Fitting a minibinder to the UPF0234 protein C0617_11405

This site on the bacterial UPF0234 protein C0617_11405 poses a problem of mixed chemistry. Its exposed strands carry leucines and alanines among glutamates, arginines and serines, so a binder that covers the nonpolar surface must also accommodate groups that interact well with water.

Target sequence: MPSFDIVSKADMQEVDNAVNQTSKEIAQRYDFKGTHNEIALEEDSILLLGADDYKLDAMIDVLKGKLVRRSVSPKCLDFGKKEPASGGAVRQRVAIVQGVSKEKGKEIVKIVKETKIKVQAQIMEDQVRVTGKKIDDLQEVMGLLKKKDLGIELQFVNMRS

Starting minibinder, 63 residues: SEREWAENVFPNSQGAKDPKEARAYLRIMRRRARENPGSRLLRRYVRKAARLYREKVRAEAAR

Predicted starting complex, target first:
């Protein structure tokens, strides 16, 4: 039966490259001089350590710019709570969204159902599978989903006939 | 200075909330040590951060 998968994957090599470029920029910028600011990627999470709240936010702005230049949507960033760190510093963990969350999966299923197109959407662990009898119906649903702003970046993969 | 940097950054390793955060600080320390390969001070801080990371891993596994 024809189907495709809806996934959300960030290119982690490009994320790591963007983090490294951010670290290099803050090391040489005058407005960071004399303060201790750090950024590091660990698995699917970015740790930011800013000398203060302003410096931390400035690092995020730099990071977003580097991500855009590398064709990585900043929508993949899930910002954690800002927390106090040693010496009056501020730390923040930023998760990289890998996969479609249960909450977003439910939202996608609802949108698909509201189209009244004869397809079925099934939430799988970290993706949504859309199945139907007609490839034209699948392509129509895909087109409608591409137009929606769901707040995360989606890819449509594994088209099967 | 490398001492000033280490004294401002390293205490955060002690305050790491979980193994992932502790490992992020270890990665920061290792990067700094690689940029300053002759520094015995930074190599010592890398060892301290690695010990703290292992302690966090053990504590997590014991729950």
């Amino acid at each position: 039966m024809p189907s495709f998968d809806i996934v959300s994957k960030a290119d982690m090599q490009e994320v790591d490259n963007a983090v490294n470029q951010t670290s290099k920029e803050i090391a040489q910028r005058y407005d960071f001089k004399g303060t201790h600011n750090e950024i590091a990627l660990e698995e699917d999470s970015i740790l930011l350590l800013g000398a203060d709240d302003y410096k931390l936010d400035a690092m995020i702005d730099v990071l977003k710019g580097k991500l855009v230049r590398r064709s990585v949507s900043p929508k993949c960033l899930d910002f954690g709570k800002k927390e106090p760190a040693s010496g009056g510093a501020v730390r923040q963990r930023v998760a990289i969204v890998q996969g479609v969350s249960k909450e977003k999966g439910k939202e996608i299923v609802k949108i698909v159902k509201e189209t009244k197109i004869k397809v079925q959407a099934q939430i799988m662990e970290d993706q949504v599978r859309v199945t139907g009898k007609k490839i034209d119906d699948l392509q129509e649903v895909m087109g409608l989903l591409k137009k929606k702003d769901l707040g995360i970046e989606l890819q449509f993969v594994n088209m099967r006939s | 200075s490398e001492r000033e940097w280490a004294e401002n950054v390293f205490p955060n390793s002690q305050g790491a909330k979980d193994p992932k955060e502790a490992r992020a600080y270890l990665r920061i320390m290792r990067r700094r040590a690689r940029e300053n390969p002759g520094s015995r001070l930074l190599r010592r801080y890398v060892r301290k951060a690695a010990r703290l990371y292992r302690e966090k891993v053990r504590a997590e596994a014991a729950r």

All structures here are modeled, so every effect on binding is a prediction rather than a measurement. Each candidate makes one or more swaps in the working design, the best binder so far, and is compared with it.

What does N8F do in the binder's first helix, where N8 rests against target H36?

Result: Predicted binding is about the same, and the swap is not kept. The ring still meets H36 and reaches target L49 and A89, while binder N12 settles against target S86. Added contact alone does not ensure a gain.

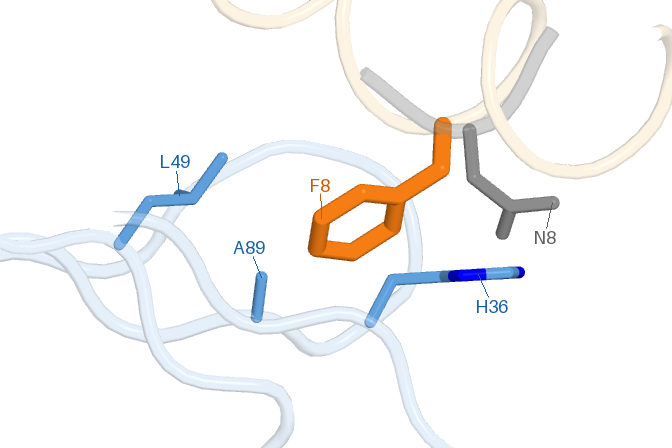
N8F with target H36, L49 and A89; close-ups show the old side chain in gray, the new one in orange and target residues in blue. In every panel, a dashed line is a polar contact in that particular model; the discussion ignores those that don't recur across predictions.

How does I28K fare in the second helix, where the isoleucine lies against target E38 and A40?

Result: The candidate ranks far worse, with no reliable bound pose. Although lysine could in principle pair with E38, this spot probably needs nonpolar packing and poorly accommodates a partly buried charge.

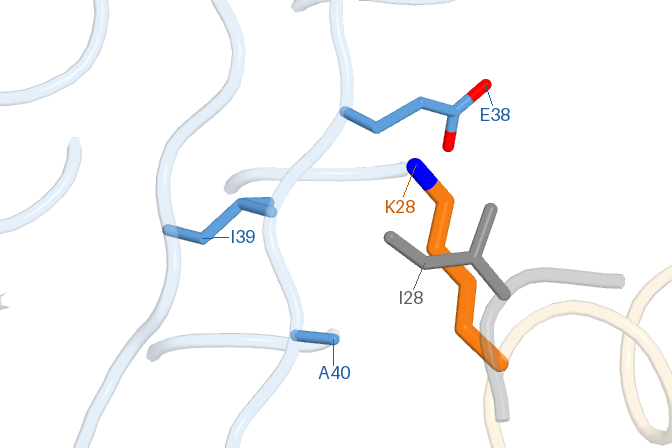
I28K, overlaid on the earlier design's pose, with target E38, I39 and A40.

What follows from R27W, which replaces a second-helix arginine that hydrogen bonds to the backbone of target L41?

Result: The swap is predicted to be very damaging, and the binder cannot be placed with confidence. A rigid indole likely cannot reach that backbone as a slender, flexible arginine does.

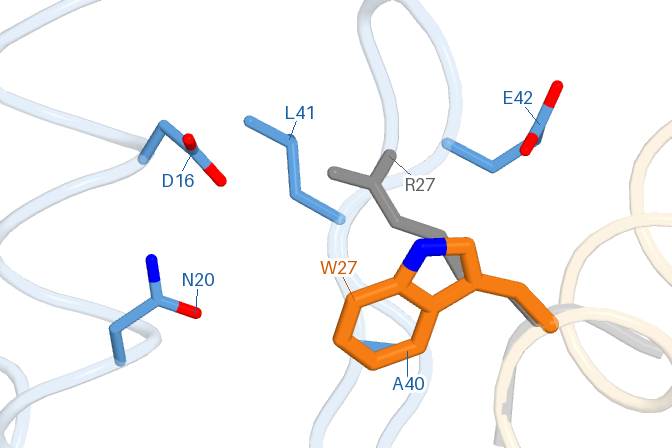
R27W with target D16, N20, A40, L41 and E42.

In the first helix, binder N12 touches target L49 and hydrogen bonds to the backbone and side chain of target S86. What does N12F do?

Result: Predicted binding is far weaker, and no dependable pose emerges. Phenylalanine's side chain cannot make those hydrogen bonds, and its bulk may add to the cost.

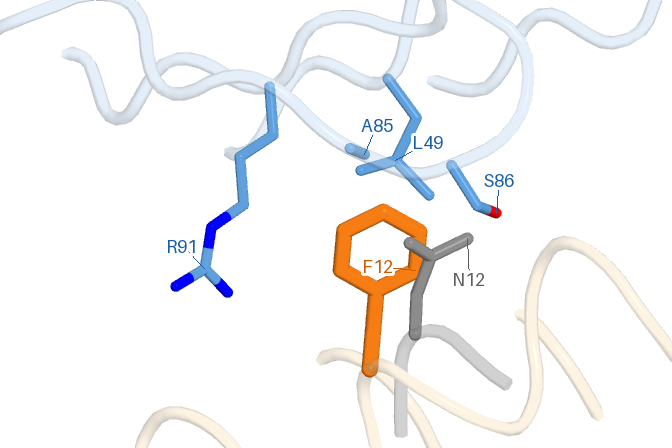
N12F with target L49, A85, S86 and R91.

What about G15W, at the end of the first helix, where the glycine's backbone hydrogen bonds to target R91?

Result: This candidate ranks far worse and its placement is uncertain, so contacts offer no explanation. Such a large ring may disturb the turn into the binder's loop.

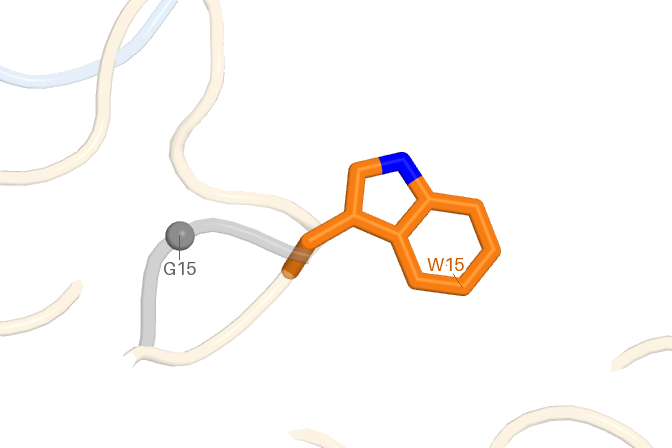
G15W, overlaid on the earlier design's pose, with no target residue near enough to draw.

How does A16I affect the binder's loop, where the alanine only grazes target R91?

Result: It is predicted to diminish binding greatly, leaving no trustworthy pose. With so little direct contact at stake, the bigger, branched side chain may be upsetting the loop's shape.

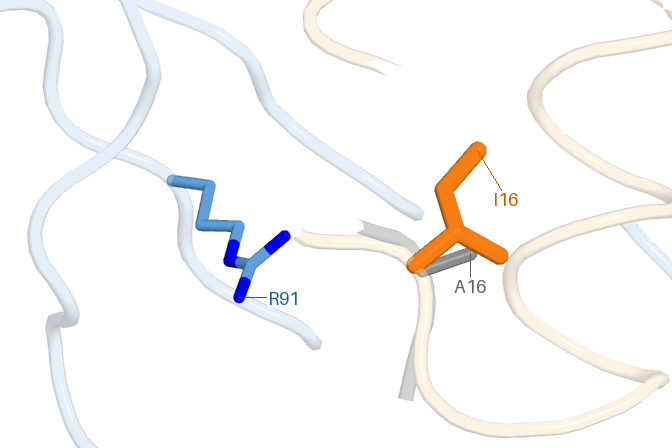
A16I, overlaid on the earlier design's pose, with target R91.

Binder D18, also in the loop, forms a salt bridge with target R93. What happens with D18L?

Result: The swap is predicted to be very harmful, and the complex is not modeled reliably. Leucine cannot pair with the arginine's charge, which plausibly removes an anchor for the loop.

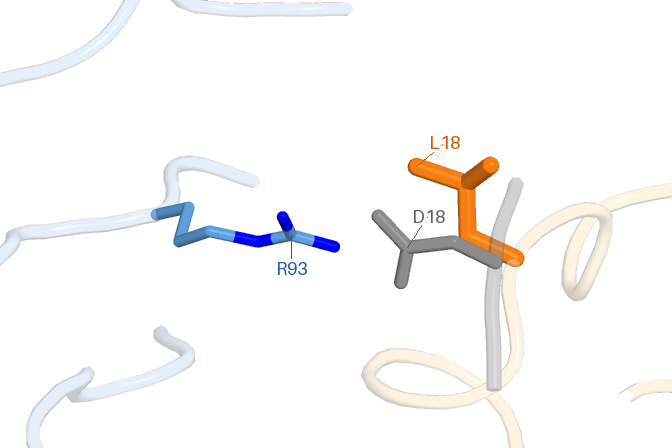
D18L, overlaid on the earlier design's pose, with target R93.

What is the effect of A24L in the second helix, where the alanine sits against target L47?

Result: Predicted binding is weaker. Leucine touches target A40, L41, E42, S45 and L47, and binder E21 gains a salt bridge to target R93. However, binder K20 and E21 lose their packing against target E42 and L47, respectively, suggesting that the extra bulk displaces its neighbors. The starting sequence remains the working design.

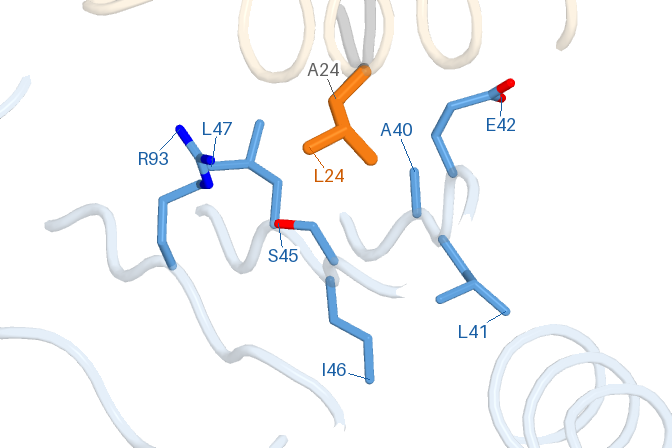
A24L with target A40, L41, E42, S45, I46, L47 and R93.

How does R23K fare, replacing a second-helix arginine that lies against target E42 and forms a salt bridge with it?

Result: It ranks better, and K23 enters the working design. Lysine makes the same packing contact and salt bridge, so the contacts do not explain the gain.

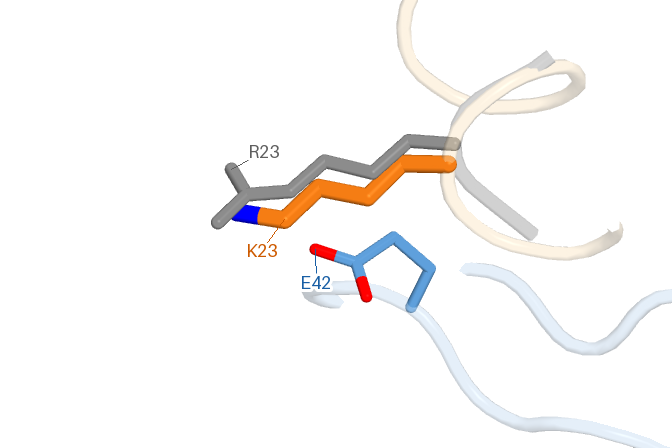
R23K with target E42.

With K23 in the binder, what does N8F do to the asparagine's contact with target H36, and to the ranking?

Result: The swap is predicted to be harmless but brings no clear benefit, so N8 stays. The ring again spans target H36, L49 and A89. Binder N12 gains packing against target S86 and loses its hydrogen bond to the serine's side chain, an apparently affordable exchange.

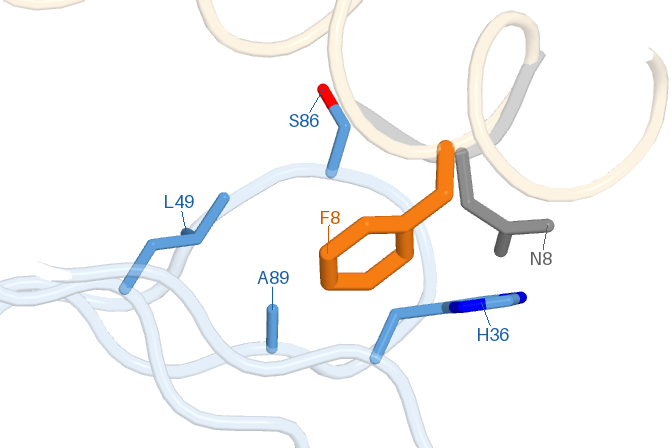
N8F with target H36, L49, S86 and A89.

What do W5H and N8Y do together? Both original first-helix residues touch target H36, and W5 also leans on target E38 and hydrogen bonds to it.

Result: Predicted binding is far weaker, with no credible pose. Losing the broad tryptophan ring is a plausible cause, but the tyrosine could also be responsible, since neither swap is tested alone.

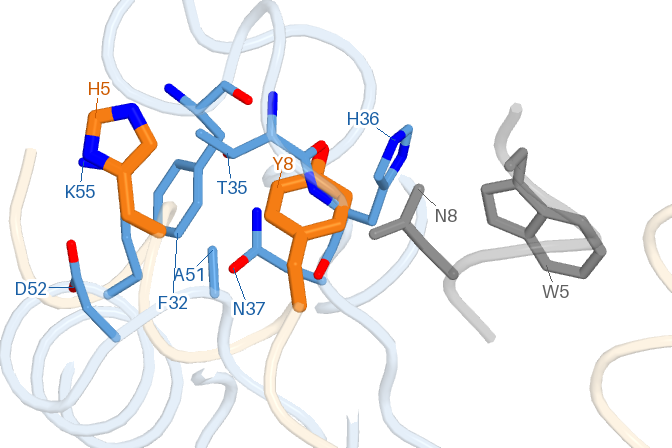
W5H and N8Y, overlaid on the earlier design's pose, with target F32, T35, H36, N37, A51, D52 and K55.

What comes of pairing N8F with P11A, when binder N8 touches target H36 and binder P11 now just brushes target S86?

Result: The pair is predicted to boost binding, and both swaps are carried forward. F8 covers target H36, L49 and A89, and binder N12 again trades its bond to the S86 side chain for packing. Binder E21 gains packing and a salt bridge with target R93.

Because N8F alone changes little, P11A appears to matter, either by itself or in concert with F8. Alanine hardly reaches S86 either, so the benefit may come from relieving the first helix of a proline, which interrupts helical hydrogen bonding.

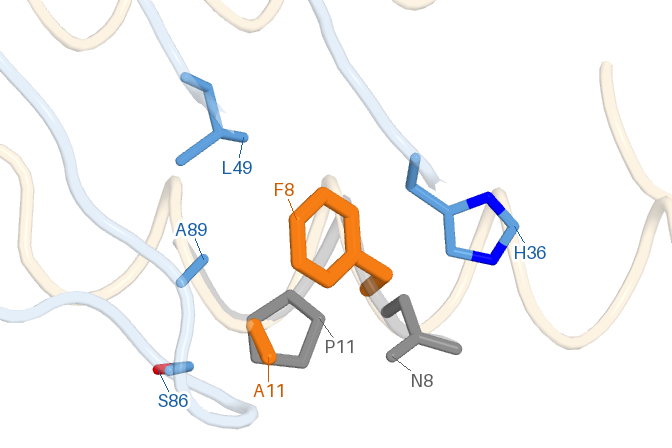
N8F and P11A with target H36, L49, S86 and A89.

What does G15E do at the binder glycine whose backbone hydrogen bonds to target R91?

Result: It is predicted to be tolerated, ranking about the same, and is not adopted. A hydrogen bond to target S86 replaces the one to R91. Glycine thus seems dispensable, and the trouble with G15W more likely lies in tryptophan's size or nonpolar character.

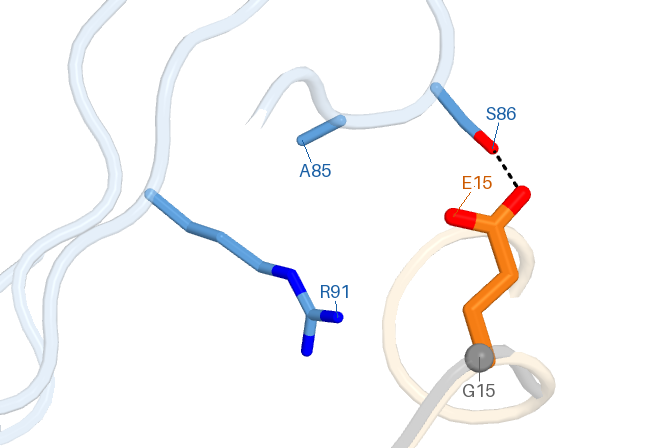
G15E with target A85, S86 and R91.

In the second helix, binder K20 touches target E42 and E43, forms salt bridges with E43 and D44, and lies near the positive target R93. How does K20I fare?

Result: Predicted binding is stronger, and I20 joins the working design. Isoleucine fits against target E42, E43 and R93, while binder E21 loses contact with target L47. Removing the repulsion from R93 and packing along the carbon portions of these charged side chains probably outweighs the lost salt bridges, which are often worth little when exposed to water.

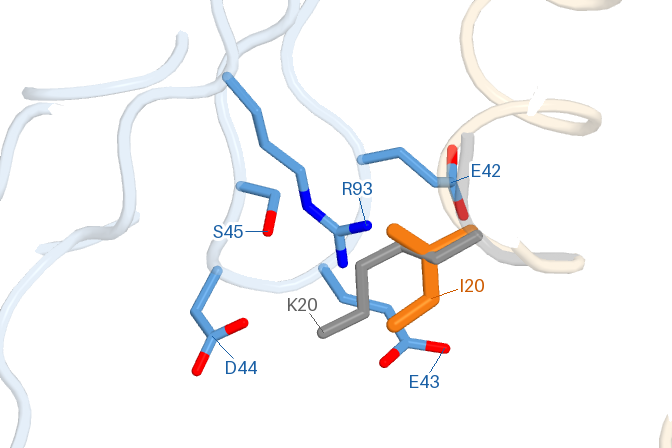
K20I with target E42, E43, D44, S45 and R93.

What happens with F8V and K23N, when binder F8 covers target H36, L49 and A89 and binder K23 rests against target E42?

Result: The candidate ranks far worse, and the binder shifts on the target. V8 reaches only H36, and N23 scarcely meets E42. Binder W5 loses its packing and hydrogen bond with target E38, and binder N12 leaves L49. New contacts from binder W5 and V9 to H36, and from the N12 backbone to target S86, apparently fail to compensate. Shortening side chains on both helices may loosen the fit, but their separate effects are unknown.

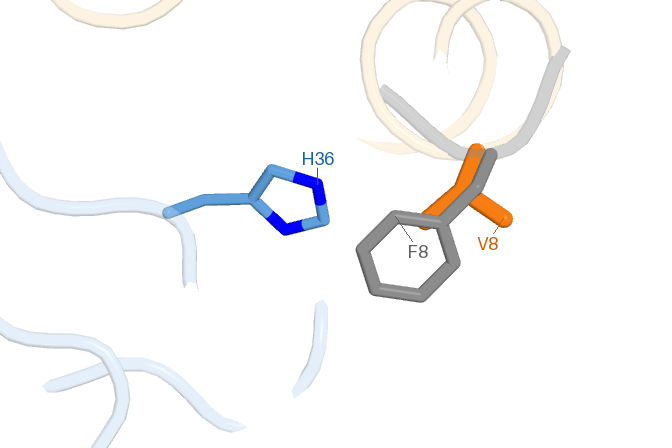
F8V with target H36, the old binder overlaid on the new pose.

How does N12Y fare, when the binder's asparagine touches target L49 and S86 and hydrogen bonds to the S86 backbone?

Result: The swap is predicted to be highly damaging. Tyrosine contacts target L49, A85 and R91 but gives up S86. Binder Y25 gains contact with L49 and a hydrogen bond to R91, while binder I20 parts from target R93. As with phenylalanine, an aromatic ring seems a poor substitute for a small amide bonded to the target's backbone.

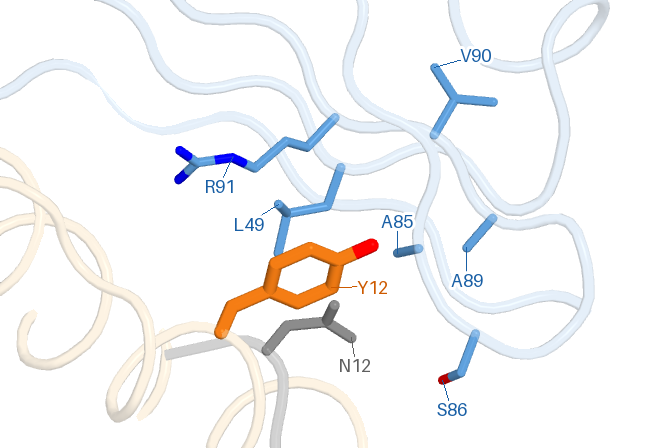
N12Y with target L49, A85, S86, A89, V90 and R91.

What does N12T do in place of that same asparagine, with its contacts to target L49 and S86?

Result: It ranks worse, and N12 stays. Threonine keeps the L49 contact but neither touches S86 nor bonds to its backbone. Since even a small polar replacement falls short, asparagine's particular reach and hydrogen-bonding geometry probably matter, with aromatic bulk adding a further penalty.

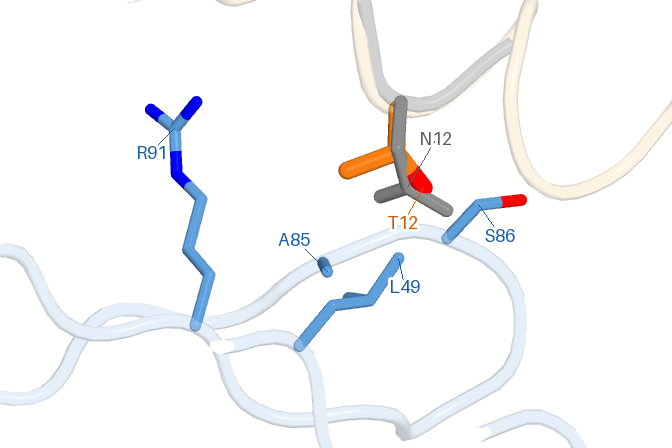
N12T with target L49, A85, S86 and R91.

The best design overall carries N8F, P11A, K20I and R23K. It ranks far better than the start, and its interface is predicted with confidence.

Final sequence: SEREWAEFVFANSQGAKDPIEAKAYLRIMRRRARENPGSRLLRRYVRKAARLYREKVRAEAAR

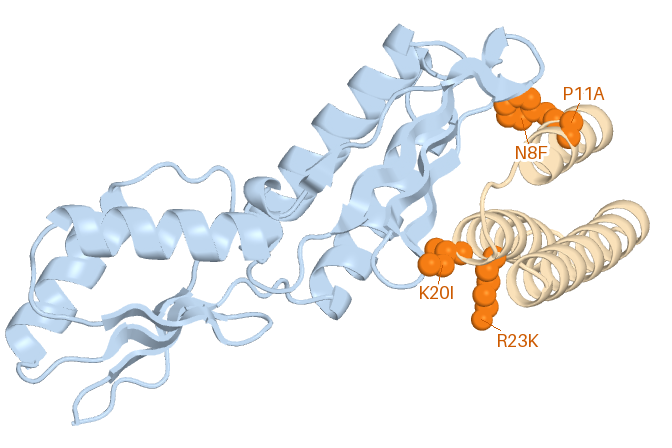
The whole final complex, with the target in pale blue, the binder in pale orange and side chains that differ from the start as orange spheres.

What does this target want from a binder? In the first helix, the predictions favor N12 for its hydrogen bond to the backbone of target S86, and F8 together with a helix-friendly A11, the ring covering target H36, L49 and A89. Binder W5 lies against target H36 and E38, though its own contribution is not isolated. Around the loop, they favor a small residue at binder position 16 and acidic partners for the target's arginines, with D18 facing R93 and E21 facing R91 and R93. Binder position 15 accepts glycine or glutamate.

In the second helix, they favor isoleucine at position 20 between the target's opposite charges, lysine at 23 beside target E42, and a compact alanine at 24 over target L47. Binder R27 and R31 reach the backbone of target L41 and I39, respectively, while nonpolar I28 covers target E38 and A40. The predictions argue against bulky nonpolar replacements at binder positions 15, 16 and 24, lysine at 28, and swaps that sacrifice the polar contacts of N12, D18 or R27.